# Minibinder variants against a DUF4242 domain-containing protein

This site on a DUF4242 domain-containing protein posed a problem of mixed chemistry. Its loops and helices presented nonpolar side chains and bare glycine backbone alongside charged and polar groups, all of which a binder had to accommodate with a single surface.

Target sequence: MGRYVIERELPGAGELDEQQLHDISARSNEVLAGMSHIEWVQSWVTDDKLYCVYDAANPEDIAEHARQGGFPCDRVSPVTGTISPETGR

Starting minibinder, 91 residues: YSEEIQRNFQKLRRLIEGGGPFSDMIRTVESAVELAGIIRARSLHRQLKALLGYLRDLKAAGISPKEPAVVAFMTVQLRGAEKKIERIMAQ

Predicted complex (target, then binder):
């Protein structure tokens, strides 16, 4: 299992309302229910872009999840390390 | 050409609300992309090209145009494009 950051270009994403965000999240969960060795960790929605974090055994499953769900999948970056305020203590 | 772009957006909204098909949505957006290029509306042109690519990907993947998540993505992108053309026409 590796961790990946996915960038999804979606102009206007910051204007998605609660029902629309629910529909997007529900679709993601529906697609993941038919897949194994991939887990959605969290997503951040910004004005024109989504930043999504997944754990996956194979990054190709991240692209397949996007294809099945109808999600943009513009960049997939493997996480090679993490830092936080604790790291700099 | 701005009014014609706006009519294309009205047609796209009706197609989204009516559940497709993607082929008609794609043709409608292709026309708007061309017109946005002619009037040199760079931000709008770039956004419409992104929407066009998204619609083509959905069609190729066999996704239903009625899928609520897909409708949400198309709707929010169209709303952004509508705001841009409205600003252009108000200048």
């Amino acid at each position: 299992m590796g961790r990946y950051v996915i960038e999804r270009e979606l102009p206007g994403a910051g204007e998605l309302d609660e029902q629309q965000l629910h529909d997007i999240s529900a679709r993601s969960n529906e697609v993941l229910a038919g897949m194994s060795h991939i887990e959605w960790v969290q997503s951040w929605v910004t004005d024109d872009k989504l930043y999504c974090v997944y754990d996956a055994a194979n990054p190709e499953d991240i692209a397949e999840h996007a294809r099945q769900g109808g999600f943009p999948c513009d960049r997939v970056s493997p996480v090679t390390g993490t830092i936080s305020p604790e790291t700099g203590r | 050409y701005s009014e014609e772009i706006q009519r294309n957006f009205q047609k796209l909204r009706r197609l989204i609300e009516g559940g497709g098909p993607f082929s008609d949505m794609i043709r409608t957006v292709e026309s708007a992309v061309e017109l946005a290029g002619i009037i040199r509306a760079r931000s709008l042109h770039r956004q419409l090209k992104a929407l066009l690519g998204y619609l083509r990907d959905l069609k190729a993947a066999g996704i239903s145009p009625k899928e609520p998540a897909v409708v949400a993505f198309m709707t929010v992108q169209l709303r952004g494009a509508e705001k841009k053309i409205e600003r252009i026409m108000a200048q």

The binder met the site with helix 3, helix 4 and the loop between them. Each mutant was built from, and compared with, the best design so far, called the current lead. All structures and binding outcomes here were computational estimates, and none was measured.

## The face of helix 4

A69K replaced a binder alanine that sat against target Ile24 and Arg27. The mutation was predicted to be severely damaging. No reliable bound structure emerged, but a long, positive lysine was probably hard to fit beside the target's arginine.

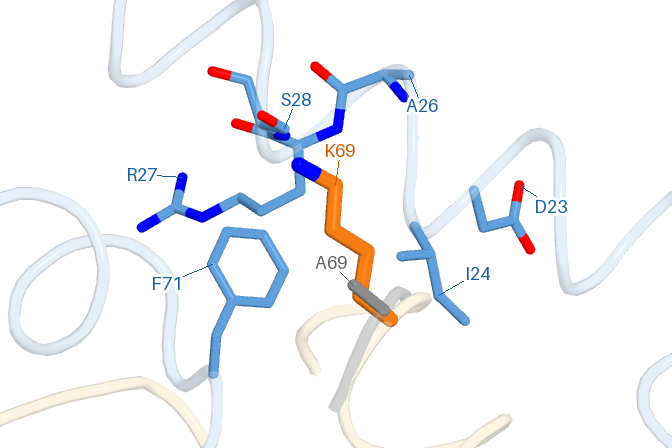
A69K overlaid on the lead's pose near target Ile24 and Arg27, with the old side chain gray, the new one orange and target residues blue. Throughout, dashed lines are the polar contacts of just the one model drawn; a bond that most other predictions lack is treated as absent in the text.

One turn along, binder Ala72 touched target Gln20 and Ile24. The predicted effect of A72H was negative. Histidine kept the Gln20 contact and hydrogen-bonded to target Asp23 but lost Ile24, suggesting that the new polar bond did not repay the lost nonpolar packing.

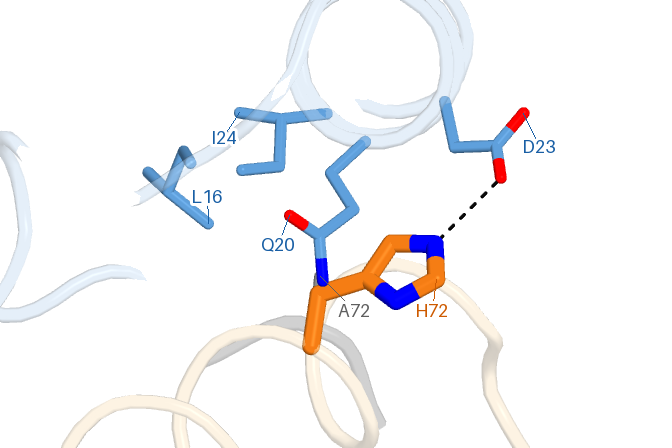
A72H beside target Leu16, Gln20, Asp23 and Ile24.

F73H changed the binder ring that lay among target Leu10, Ile24 and Phe71. Its predicted effect was strongly negative, and the mutant could not be placed on the target with confidence. Histidine is aromatic but polar, and this greasy patch likely offered its nitrogens little in exchange for water.

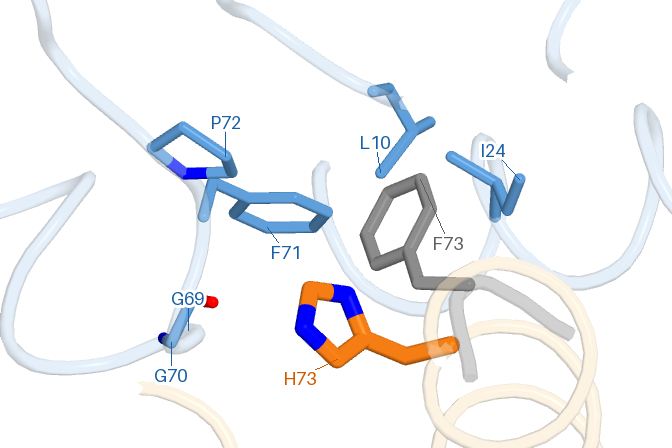
F73H among target Leu10, Ile24, Phe71 and Pro72.

## Helix 3 and the connecting loop

On helix 3, Q47D put aspartate in place of a binder glutamine resting on target Pro11. This was predicted to be advantageous, and the mutant became the current lead. Asp47 still touched Pro11, while binder Ala50 gained contact with that proline and binder Phe73 reached target Pro72. The shorter side chain may have let the surfaces settle closer together.

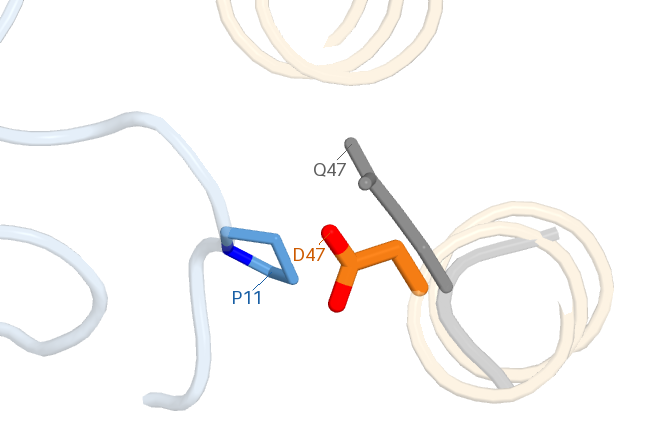
Q47D next to target Pro11.

In the binder's loop, Ile63 lay against target Gln68 and Gly70. I63T was predicted to be tolerated, with no gain, so the lead kept isoleucine. Threonine only grazed target Arg67 and Gly70, which suggested that close packing here contributed little.

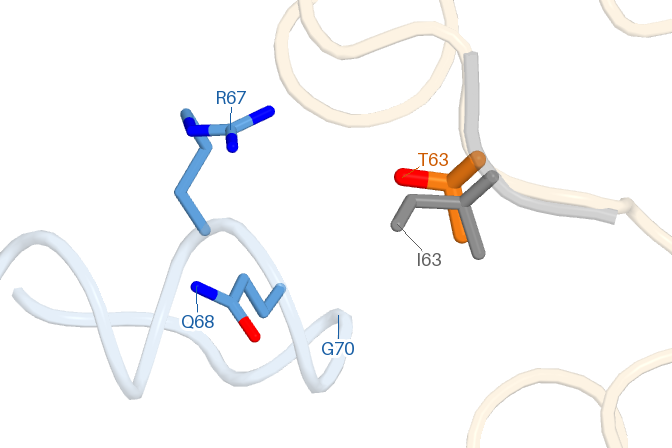
I63T near target Arg67, Gln68 and Gly70.

A50I enlarged the binder alanine that now touched target Pro11. The predicted effect was positive, and the mutation was carried forward. Isoleucine stayed on Pro11, and binder Arg46 formed a salt bridge with target Glu9. Fuller nonpolar cover of the proline ring and the new charge pair could both have helped.

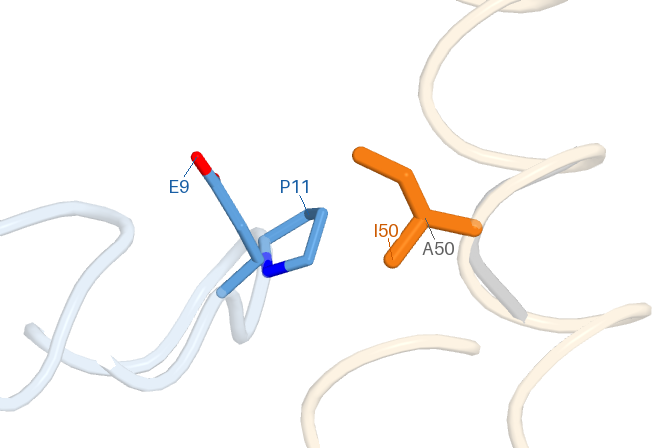
A50I beside target Glu9 and Pro11.

## The middle and end of helix 4

Binder Ile88, near the C-terminus, had no persistent contact with the target. I88L was predicted to be neutral and was not kept. Leucine made no lasting contact either, as seemed reasonable for a conservative swap away from the interface.

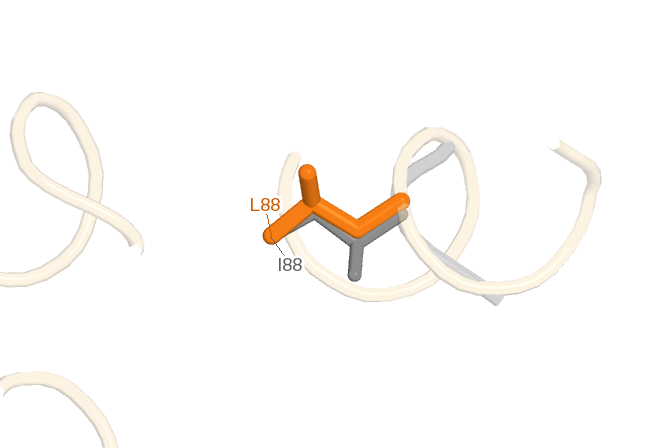
I88L, with no target residue close enough to draw.

V76E introduced a carboxylate where the binder's valine nestled against target Leu10, Gly12, Glu15 and Leu16. It was predicted to be highly damaging. Glutamate hydrogen-bonded to target Gln20 and still touched Glu15 and Leu16, but left Leu10 and Gly12. Losing nonpolar packing while bringing like charges together probably outweighed the hydrogen bond.

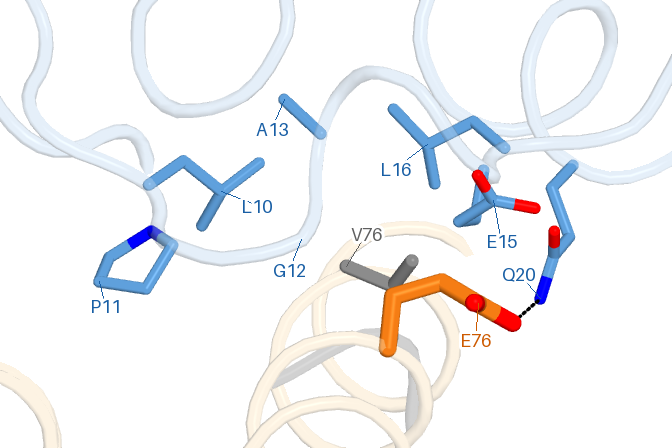
V76E among target Leu10, Gly12, Glu15, Leu16 and Gln20.

## Around the target's two loops

A double mutant combined R46M, at the binder arginine paired with target Glu9, and L58V, at a leucine lying on target Gly70. Together they were predicted to be tolerated, and the lead stayed unchanged. Met46 had no stable partner, while Val58 still reached Gly70. Binder Ile50 picked up target Glu9, and binder Ile63 lost its packing against target Gln68. The salt bridge appeared dispensable, although opposing effects could have cancelled.

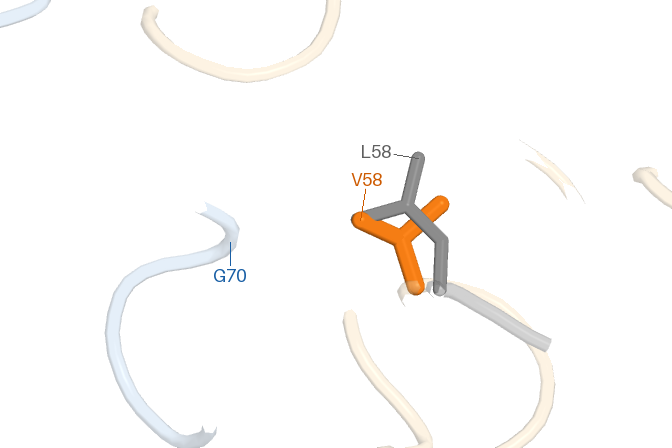
L58V next to target Gly70.

Binder Gln77 ran alongside target Leu10 and Pro11. For Q77M the predicted effect was negligible, so glutamine remained. Methionine touched the same residues, implying that a side chain of similar reach could serve without the amide.

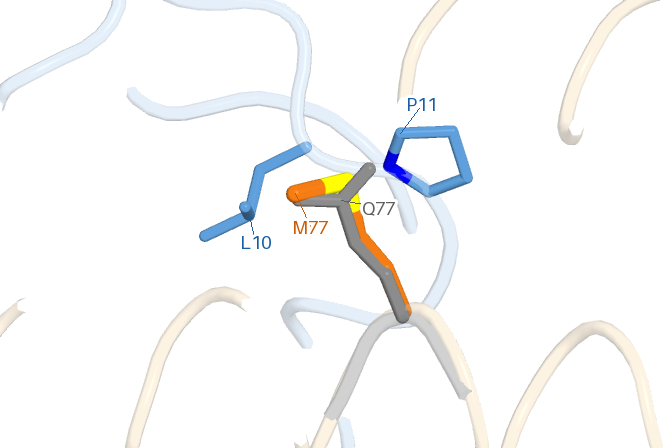
Q77M beside target Leu10 and Pro11.

F73M and G80A were made together. Binder Phe73 contacted target Leu10, Ile24, Phe71 and Pro72, whereas Gly80 had no regular partner. The pair was predicted to be advantageous, and both entered the current lead. Met73 retained all but Pro72, Ala80 brushed target Pro11 and Gly12, and binder Ile50 gained target Glu9. Flexible methionine may have fitted the nonpolar patch well, and alanine favors a helix more than glycine does, but neither mutation was tested alone.

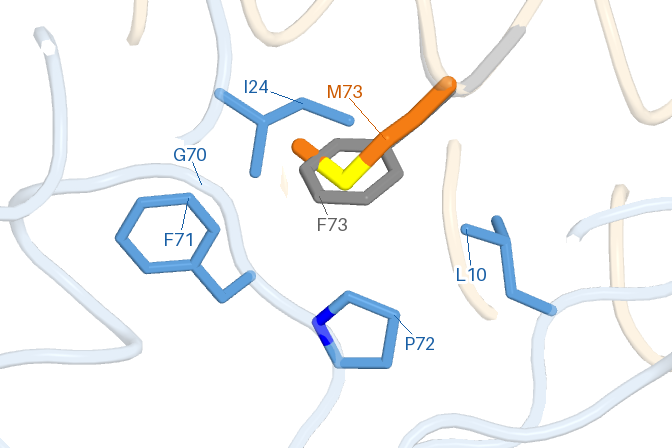
F73M among target Leu10, Ile24, Phe71 and Pro72.

## Contacts from target Glu9 to Arg27

R46M was next paired with V76D, altering both the binder's salt bridge to target Glu9 and its valine against target Leu10, Gly12, Glu15 and Leu16. The predicted effect was sharply negative, with no dependable model of the complex. Since R46M had been tolerated in another pairing, the likelier cause was aspartate, which put charge beside the target's leucines and Glu15.

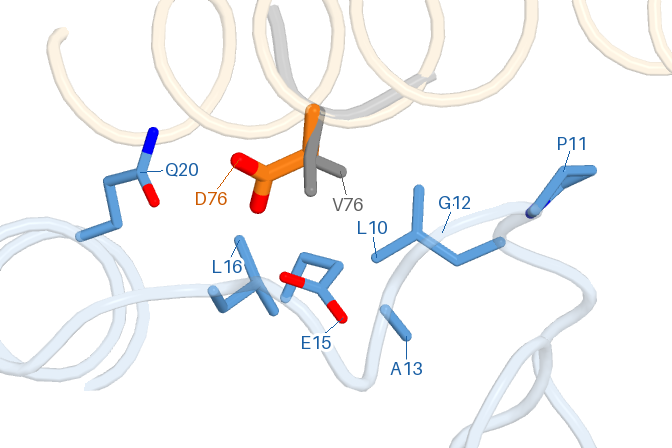
V76D overlaid on the lead's pose near target Leu10, Gly12, Glu15 and Leu16.

Another mutant joined A69K, at the binder alanine facing target Ile24 and Arg27, with V76N, at the valine beside target Leu10 and Leu16. This combination was predicted to be very damaging, and its binding geometry remained uncertain. Polar asparagine may have suited the leucines poorly, but A69K alone had already caused a large drop, so the share due to V76N was unknown.

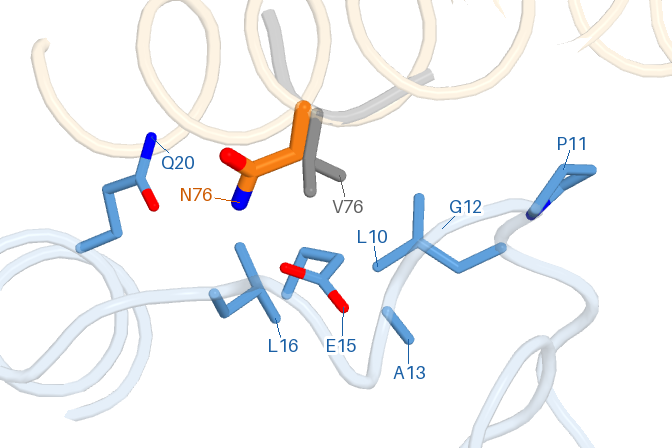
V76N overlaid on the lead's pose near target Leu10, Gly12, Glu15 and Leu16.

The same binder positions, with the same starting contacts, then received A69T and V76L. Here the predicted effect was negative. Thr69 kept target Arg27 but lost Ile24, and Leu76 kept target Leu10, Gly12 and Leu16 but lost Glu15. Elsewhere, binder Tyr54 and Pro68 lost packing against target Gly70 and Asp23, respectively, while binder Ala61 met target Arg67. The added bulk may have shifted the binder, though neither mutation could be blamed separately.

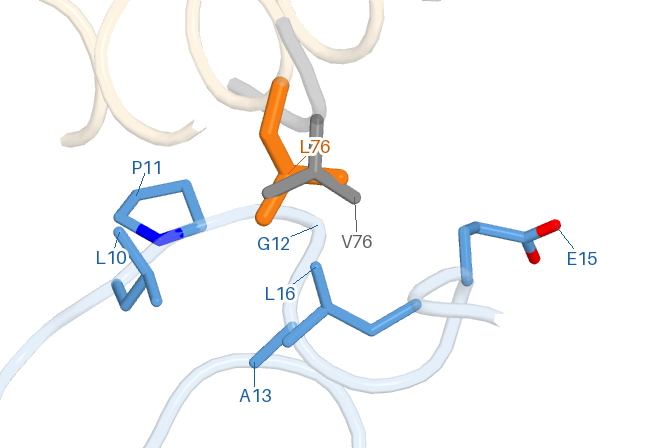
V76L among target Leu10, Gly12, Glu15 and Leu16.

A69L, on its own, put a larger nonpolar group where binder Ala69 met target Ile24 and Arg27. It was predicted to be damaging. Leucine held both contacts and added target Gly70 and Phe71, yet binder Tyr54, Ala72 and Met73 lost their respective packing against target Gly70, Ile24 and Phe71. It seemed to act as a wedge, gaining contacts at its neighbors' expense.

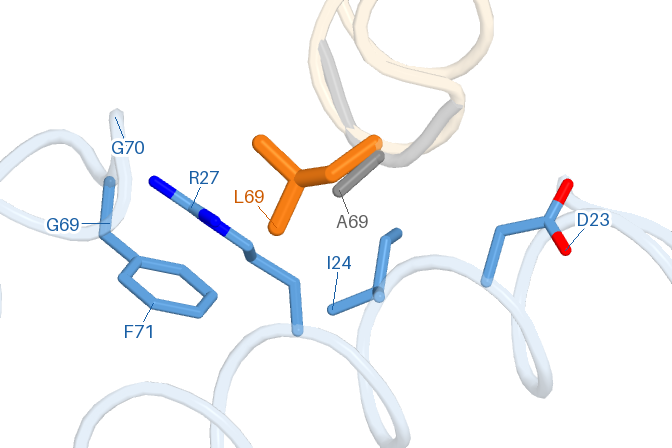
A69L beside target Ile24, Arg27, Gly70 and Phe71.

## Across both helices and the binder's loop

I50V trimmed a carbon from the binder isoleucine covering target Glu9 and Pro11. The mutation was predicted to be tolerated but did not displace the lead. Valine gave up Glu9 and kept Pro11, while binder Ile63 settled against target Gly70. A branched nonpolar group on the proline was apparently sufficient.

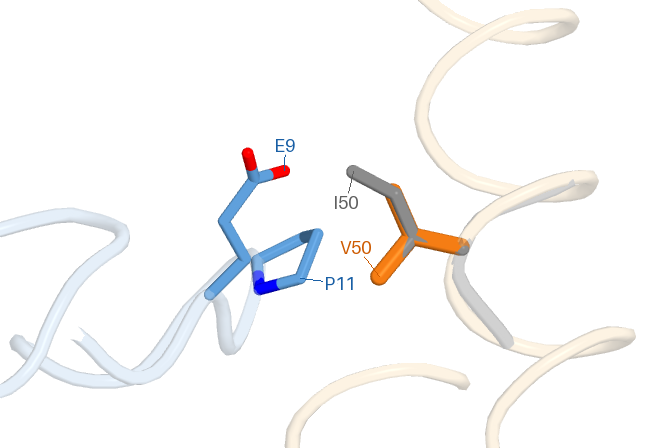
I50V beside target Glu9 and Pro11.

A72I and V76I enlarged the binder alanine on target Gln20 and Ile24 and the valine on target Leu10, Gly12, Glu15 and Leu16. Their joint predicted effect was neutral, and neither was kept. The isoleucines preserved all those contacts. Binder Ile72 also reached target Asp23, which binder Pro68 released, and binder Ile63 met target Gly70. Extra bulk seemed acceptable here when the existing nonpolar packing survived.

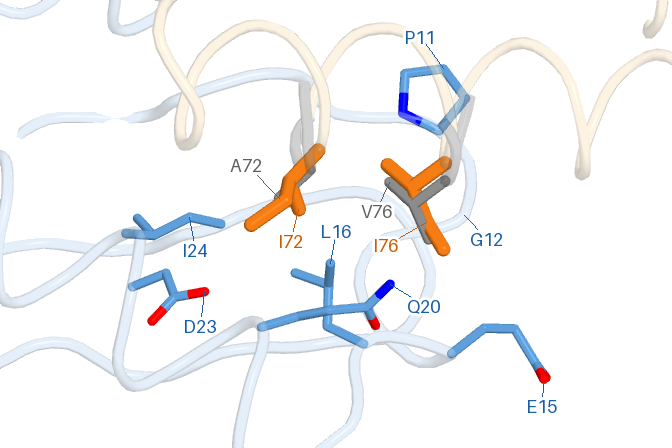
V76I and A72I near target Gly12, Glu15, Leu16, Gln20, Asp23 and Ile24.

I63W and Q77K changed a binder isoleucine that only skimmed target Arg67 through Gly70 and the glutamine beside target Leu10 and Pro11. The mutant was predicted to be severely damaging. Trp63 lay against target Arg27, Gln68, Gly69 and Gly70 and hydrogen-bonded to the Arg67 backbone. Lys77 kept the glutamine's contacts and bonded to the backbone of target Glu9. These richer contacts did not explain the result. Partial burial of lysine was one possible cost, and the loss of binder Glu67's packing against target Arg27 was another, but the mutations were not separated.

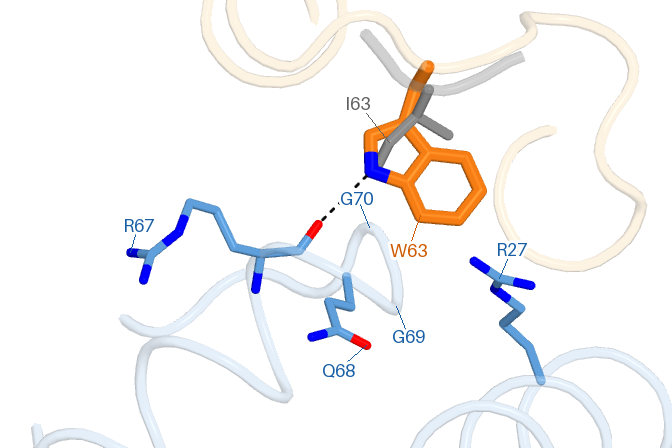
I63W near target Arg27, Arg67, Gln68, Gly69 and Gly70.

## The whole interface

The best design overall carried Q47D, A50I, F73M and G80A, a combination predicted to be strongly advantageous relative to the start. Its interface was modelled with confidence.

Final sequence: YSEEIQRNFQKLRRLIEGGGPFSDMIRTVESAVELAGIIRARSLHRDLKILLGYLRDLKAAGISPKEPAVVAMMTVQLRAAEKKIERIMAQ

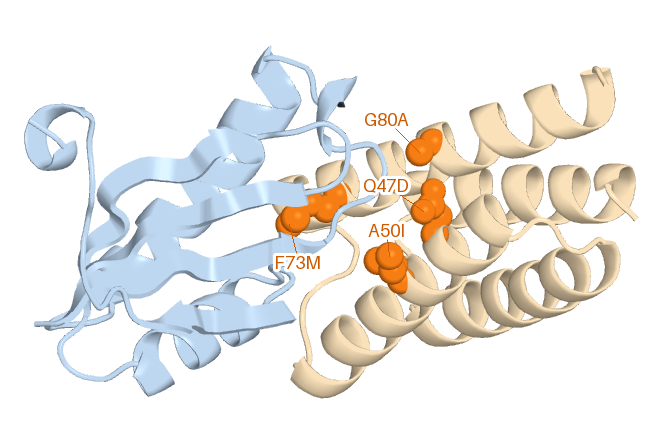
The final complex, with the target pale blue, the binder pale orange and side chains that differ from the start as orange spheres.

The predictions favored a closely fitted nonpolar face on binder helix 4. That meant a small alanine at 69 against target Ile24 and Arg27, methionine or phenylalanine at 73 against target Leu10, Ile24 and Phe71, and valine at 76 against target Leu10 and Leu16. Met73 was favored in company with Ala80. Alanine served at 72, and isoleucines at 72 and 76 were tolerated together.

On binder helix 3, the predictions favored Asp47 and isoleucine or valine at 50 around target Pro11. The final model also retained binder Tyr54's hydrogen bond to the target Gly70 backbone, and salt bridges from binder Glu67 and Lys83 to target Arg27 and Glu15, although none of these was tested by mutation.

The predictions argued against enlarging binder position 69, placing histidine at 72 or 73, putting an acid at 76, or combining Trp63 with Lys77. Added hydrogen bonds did not rescue mutants that gave up nonpolar packing.